# Side-chain swaps in a minibinder against NrdH

The target is the glutaredoxin-like protein NrdH from Bacillaceae.

Target sequence: MSKKIIVYTTNDCIECTMVKQVLTEEGIPFEVRDISVNHEYQKEVEKYGYLGVPVTIAGDKAVKGFTNELKEIIEMAKQEKLF

Starting binder sequence: SMTVREFRRVARRNGQYREAMRPGLNFMLYLREKLGLSEEEALRRMAEQLELMIRQMEAIGPRPPEAEPPLSPEEEEAARRFERILDEIERMLQ

A model of the two together, with the target as the first chain:
Amino acid sequence: MSKKIIVYTTNDCIECTMVKQVLTEEGIPFEVRDISVNHEYQKEVEKYGYLGVPVTIAGDKAVKGFTNELKEIIEMAKQEKLF
Amino acid sequence: SMTVREFRRVARRNGQYREAMRPGLNFMLYLREKLGLSEEEALRRMAEQLELMIRQMEAIGPRPPEAEPPLSPEEEEAARRFERILDEIERMLQ
């Protein structure tokens, strides 16, 4: 059992690309939800209290941007890979 | 090196420097602080990241011209730190 990570993104977002690249390089599986192709994804982002992307969801935690809180999620996910 | 010159050229031409500098600075901090890379290895990884950012900026294309607020003091500091990183990459790759 692994914790599912979701990244809300859009196509023209430099920061979104960086988040996805780092998760990929760390070997962390994640689902992409592109707000430009599904308006319901934008509503989901707003329910977390954010107006824009990238937003990364790991269980109960939600983080906007490539920030220190995202680095904490990455560290936590890497530890879980060791089981 | 060509990568740093190209990054500056594209970011300024397309109006994307402000958009790129904070994520770039945060990526460098991630490499140094969370991954524990040496300064040299972090700079090499940052150079690779700049190449990816150049491609993304070019795919997005120029931002429409519009009034932008002045950089805040925090943004000015971030820009100075990011420019130091760019200078170090240029120096390392010479």

However plausible they appear, the structures and binding effects described here are all computed, not measured.

Trial 1. The swap p.Asn26Tyr, in binder helix 2, is predicted to weaken binding relative to the starting design, which serves as the baseline. Asn26 rests against target Phe66 and hydrogen-bonds to its backbone. The variant cannot be placed reliably on the target, so a poor fit of the bulky, rigid ring is only a possible explanation.

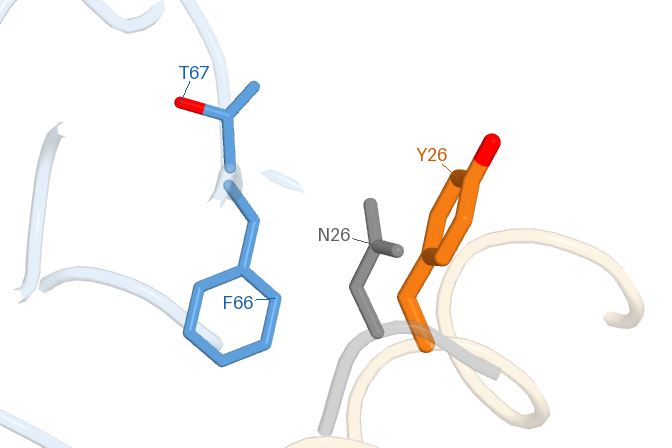
The p.Asn26Tyr swap, with the old side chain in gray, the new one in orange, and target Phe66 and Thr67 in blue. Dashes in these pictures mark polar contacts in a single prediction; the discussion ignores those that don't recur across predictions.

Trial 2. In a binder loop, p.Arg63Met is inferior by the score. Arg63 only grazes target Asp12, and the variant's binding geometry is uncertain. Removing a positive charge near that aspartate may cost some attraction.

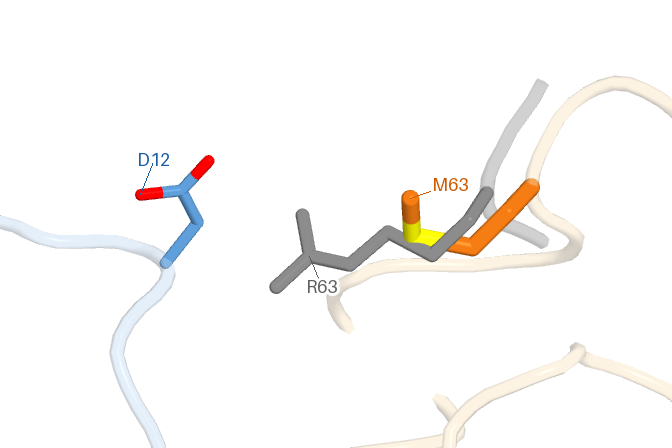
The p.Arg63Met variant laid onto the baseline's pose, beside target Asp12.

Trial 3. With p.Leu52Tyr in helix 3, the binder is inferior by the score. Leu52 lies at the edge of the interface, just within reach of target Gln21. No dependable arrangement emerges for the tyrosine variant, so the contacts leave the result unexplained.

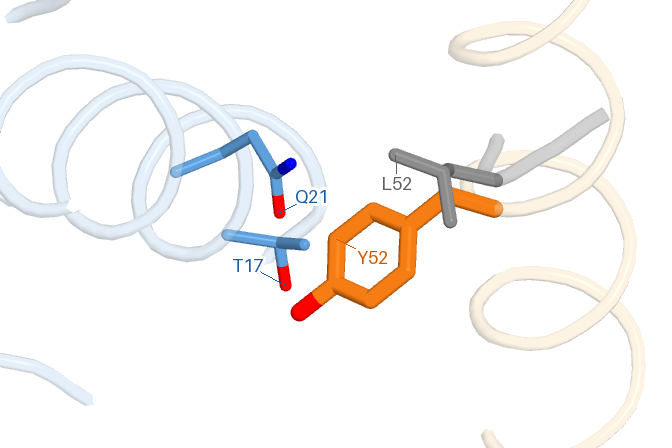
Close-up of p.Leu52Tyr with target Thr17 and Gln21.

Trial 4. The helix 3 swap p.Arg45Lys is predicted to weaken binding. Arg45 forms a salt bridge with target Glu25, while the modelled lysine complex is too uncertain to interpret. Because lysine keeps the charge, arginine's longer reach or its broader hydrogen-bonding group may be what matters.

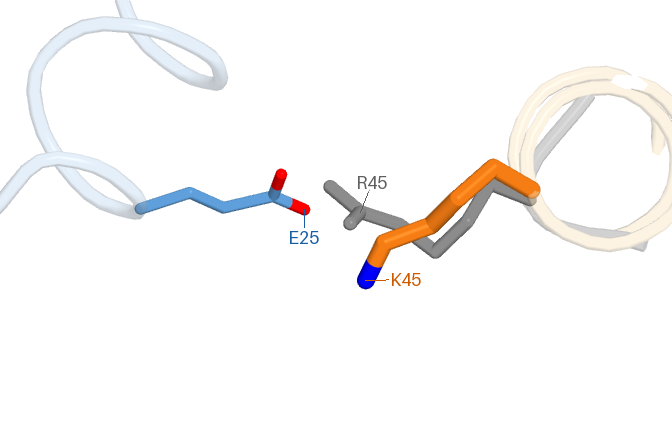
The p.Arg45Lys swap beside target Glu25.

Trial 5. Also in helix 3, p.Ile60Met is inferior by the score. Ile60 sits against target Asp12, but the variant has no trustworthy placement. A flexible, unbranched methionine may fill this spot less well than isoleucine.

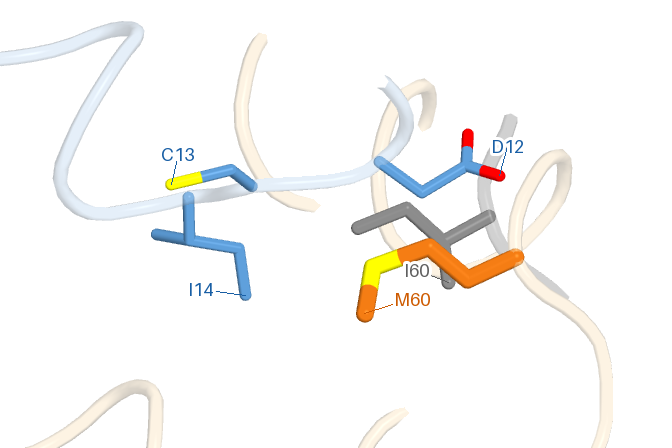
Target Asp12, Cys13 and Ile14 around p.Ile60Met.

Trial 6. In helix 2, p.Asn26Asp is predicted to weaken binding, and the starting design remains the baseline. Aspartate resembles asparagine in shape but replaces the neutral amide that bonds to the backbone of target Phe66 with a negative charge. That charge may be costly beside a nonpolar ring, although the variant's contacts cannot be assigned with confidence.

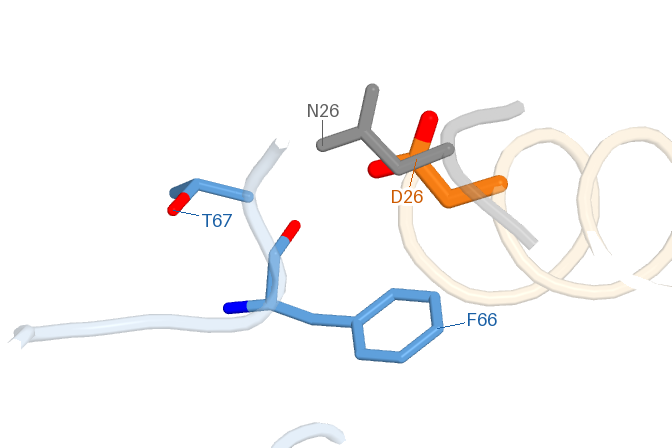
Close-up of p.Asn26Asp with target Phe66 and Thr67.

Trial 7. The helix 2 swap p.Lys34Ile is far superior by the score and enters the baseline. Lys34 lies against target Lys71 and forms a salt bridge with target Glu75. Ile34 gives up the bridge but touches both residues, and binder Gln56 gains contact with target Thr17. Isoleucine plausibly suits the nonpolar stems of these charged side chains while removing a positive charge next to target Lys71.

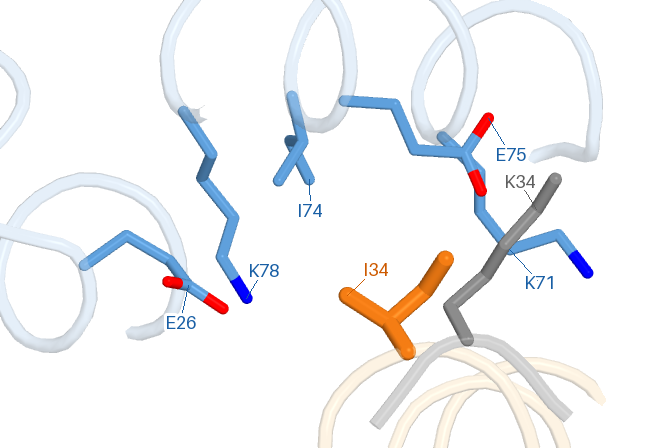
The p.Lys34Ile swap among target Glu26, Lys71, Ile74, Glu75 and Lys78.

Trial 8. In helix 3, p.Met57Ile is inferior to the new baseline by the score. Both side chains contact target Ile14, but binder Glu19 now loses target Ile14 and binder Phe27 loses target Met18. The shorter, branched residue may shift how the binder sits, with the cost falling on helix 2.

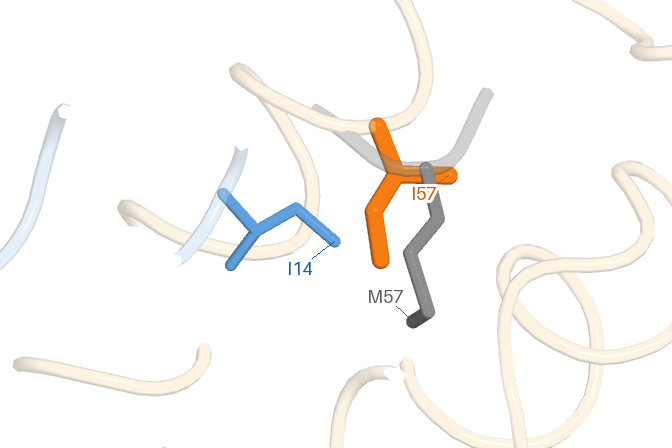
Close-up of p.Met57Ile with target Ile14.

Trial 9. The swap p.Leu35Val, in helix 2, is predicted to strengthen binding and is carried forward with Ile34. Leucine and valine each make only marginal contact with target Glu26, so the contacts do not account for the gain.

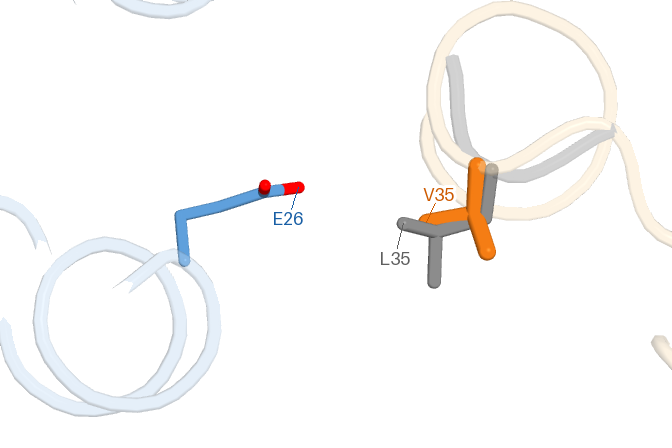
The p.Leu35Val swap beside target Glu26.

Trial 10. In helix 3, p.Ile60Leu is predicted to weaken binding. In the current baseline, Ile60 meets both Asp12 and Ile14 of the target, whereas Leu60 keeps only Asp12. Binder Arg63 also loses a hydrogen bond to the backbone of that aspartate. The two side chains are isomers, which suggests that the position of the branch matters.

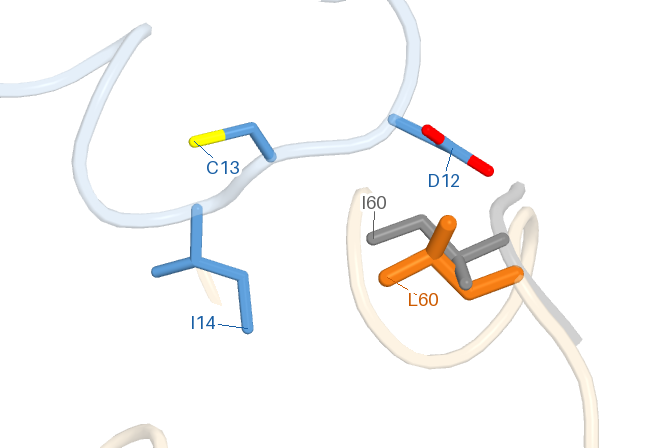
Close-up of p.Ile60Leu with target Asp12, Cys13 and Ile14.

Trial 11. At the same position, p.Ile60Val is far inferior by the score. Valine keeps target Asp12 but no longer reaches target Ile14. Binder Met53 picks up contact with Ile14, while binder Gln56 parts from target Thr17. Valine branches as isoleucine does but is one carbon smaller, so the swaps here together suggest a need for both length and shape.

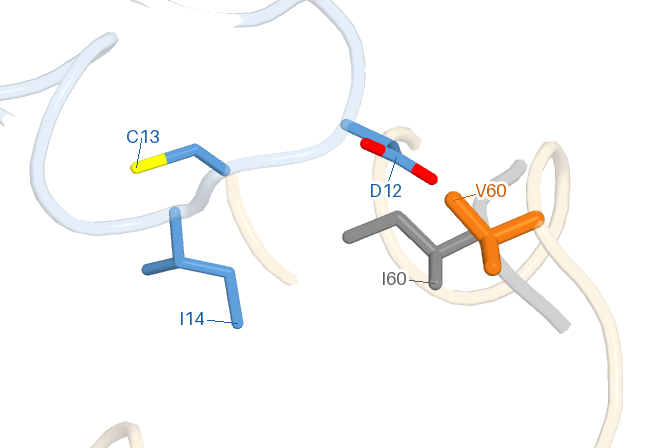
Target Asp12, Cys13 and Ile14 around p.Ile60Val.

Trial 12. The helix 2 swap p.Tyr30Phe is predicted to weaken binding greatly. Tyr30 lies against target Val22, Glu26 and Phe66 and hydrogen-bonds to Glu26. Lacking the hydroxyl, Phe30 leaves Glu26, keeps the other partners, and adds target Thr67, Leu70, Lys71 and Ile74. Contacts shift elsewhere too: among other changes, binder Gln49 trades its hydrogen bond to target Gln21 for contact with target Met18. The wider packing apparently cannot replace the lost polar anchoring.

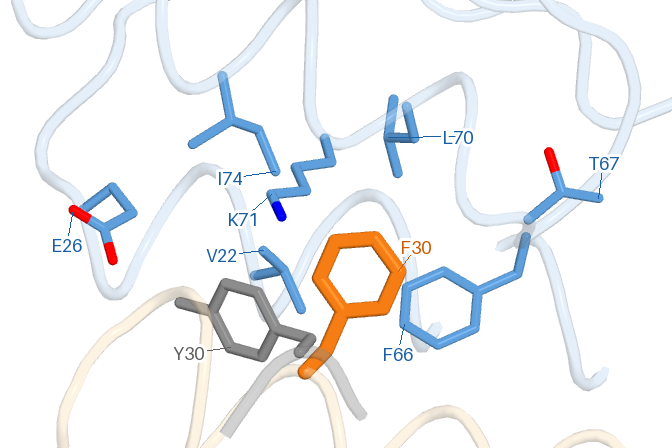
The p.Tyr30Phe swap among target Val22, Glu26, Phe66, Thr67, Leu70, Lys71 and Ile74.

Trial 13. With p.Asn26Met in helix 2, the binder is about level by the score, and the baseline retains Asn26. Methionine forfeits the hydrogen bond to the backbone of target Phe66 but spreads across target Phe66, Thr67 and Lys71. Binder Glu33 gains a salt bridge to target Lys71 and binder Ile34 reaches target Ile74, while binder Tyr30 loses target Phe66. These changes seem to cancel, implying that a flexible, neutral side chain can make up for the missing bond.

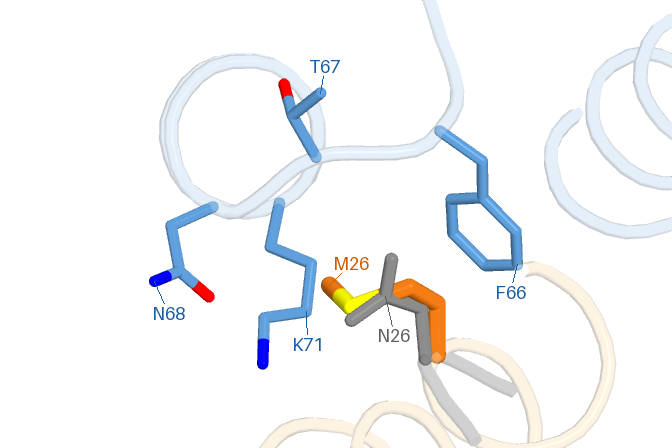
Close-up of p.Asn26Met with target Phe66, Thr67, Asn68 and Lys71.

Trial 14. The helix 3 swap p.Leu52Tyr, now made on the baseline carrying Ile34 and Val35, is inferior by the score. Where leucine only skims target Gln21, tyrosine settles against both Thr17 and Gln21 of the target. The added contact does not explain the decline, though accommodating a large ring here may carry a cost of its own.

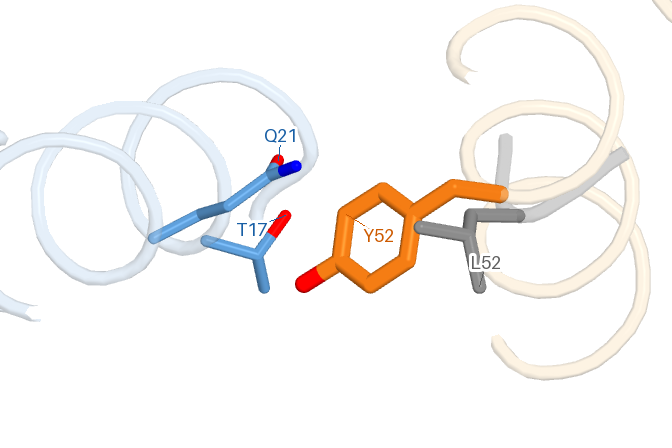
The p.Leu52Tyr swap beside target Thr17 and Gln21.

Trial 15. In helix 2, p.Tyr30Ile is far inferior by the score. Isoleucine retains target Val22 and Phe66 but loses both the packing and the hydrogen bond with target Glu26. Despite some new contacts elsewhere, binder Glu19 and Ile60 separate from target Ile14, and binder Gln56 from target Thr17. Aromatic and aliphatic replacements both fare badly, which points to the tyrosine hydroxyl as the likely key feature.

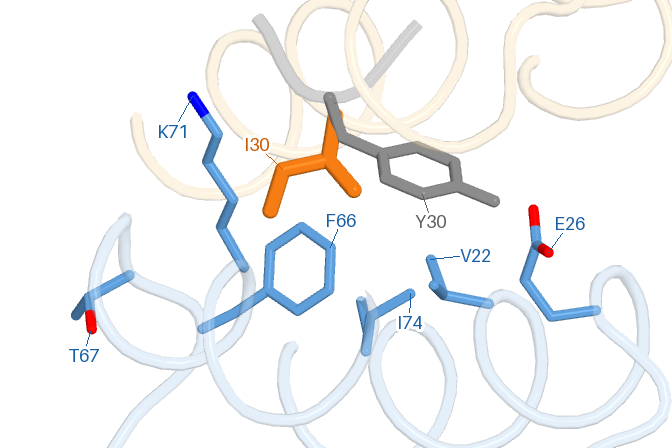
Target Val22, Glu26, Phe66, Thr67, Lys71 and Ile74 around p.Tyr30Ile.

Trial 16. The swap p.Pro23Leu, in helix 2, is predicted to strengthen binding and joins the baseline. Proline contacts target Glu15 and Met18, and leucine keeps both while extending to target Ile14. Binder Arg22 gains a salt bridge with target Glu15, although binder Glu19 comes close to that same negative charge and binder Ile60 loses target Ile14. Leucine may help by covering more nonpolar surface and by restoring the backbone hydrogen-bond donor that proline denies a helix.

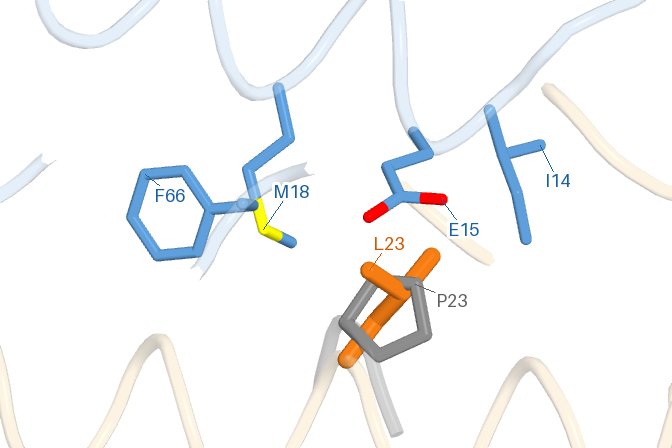
Close-up of p.Pro23Leu with target Ile14, Glu15, Met18 and Phe66.

The best design overall carries p.Pro23Leu, p.Lys34Ile and p.Leu35Val. It is far superior to the starting design by the score, and its interface is modelled with confidence.

Final binder sequence: SMTVREFRRVARRNGQYREAMRLGLNFMLYLREIVGLSEEEALRRMAEQLELMIRQMEAIGPRPPEAEPPLSPEEEEAARRFERILDEIERMLQ

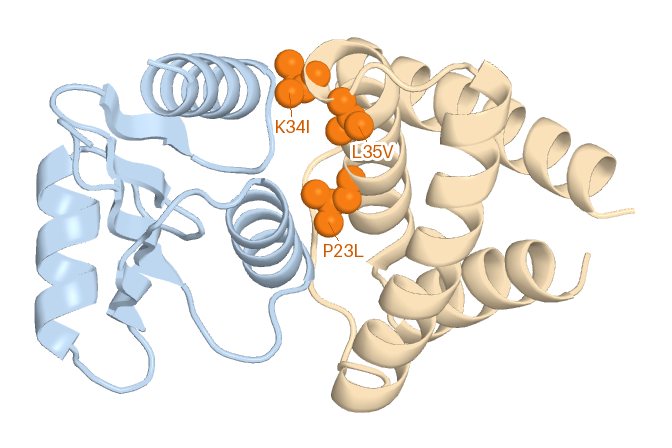
The whole final complex, with the target in pale blue, the binder in pale orange, and side chains that differ from the start as orange spheres.

Against NrdH, the predictions favor a binder whose helices 2 and 3 cover target Ile14, Met18, Val22 and Phe66 with nonpolar side chains, supplied here by Leu23, Phe27, Met53, Met57 and the ring of Tyr30. On the binder, they prefer leucine to proline at 23, isoleucine to lysine at 34, and methionine to isoleucine at 57. Isoleucine leads every alternative tried at 60, and valine is preferred at 35 for reasons that remain unclear.

Around this nonpolar patch, the predictions favor specific polar partners: binder Tyr30 for target Glu26, binder Arg45 for target Glu25, and binder Arg63 near target Asp12. Binder position 26 accepts asparagine or methionine against target Phe66. The changes to avoid are tyrosine or aspartate at 26, tyrosine at 52 and, above all, valine at 60 or loss of the hydroxyl at 30. Neither a chemically similar swap nor a broader set of contacts guarantees stronger predicted binding.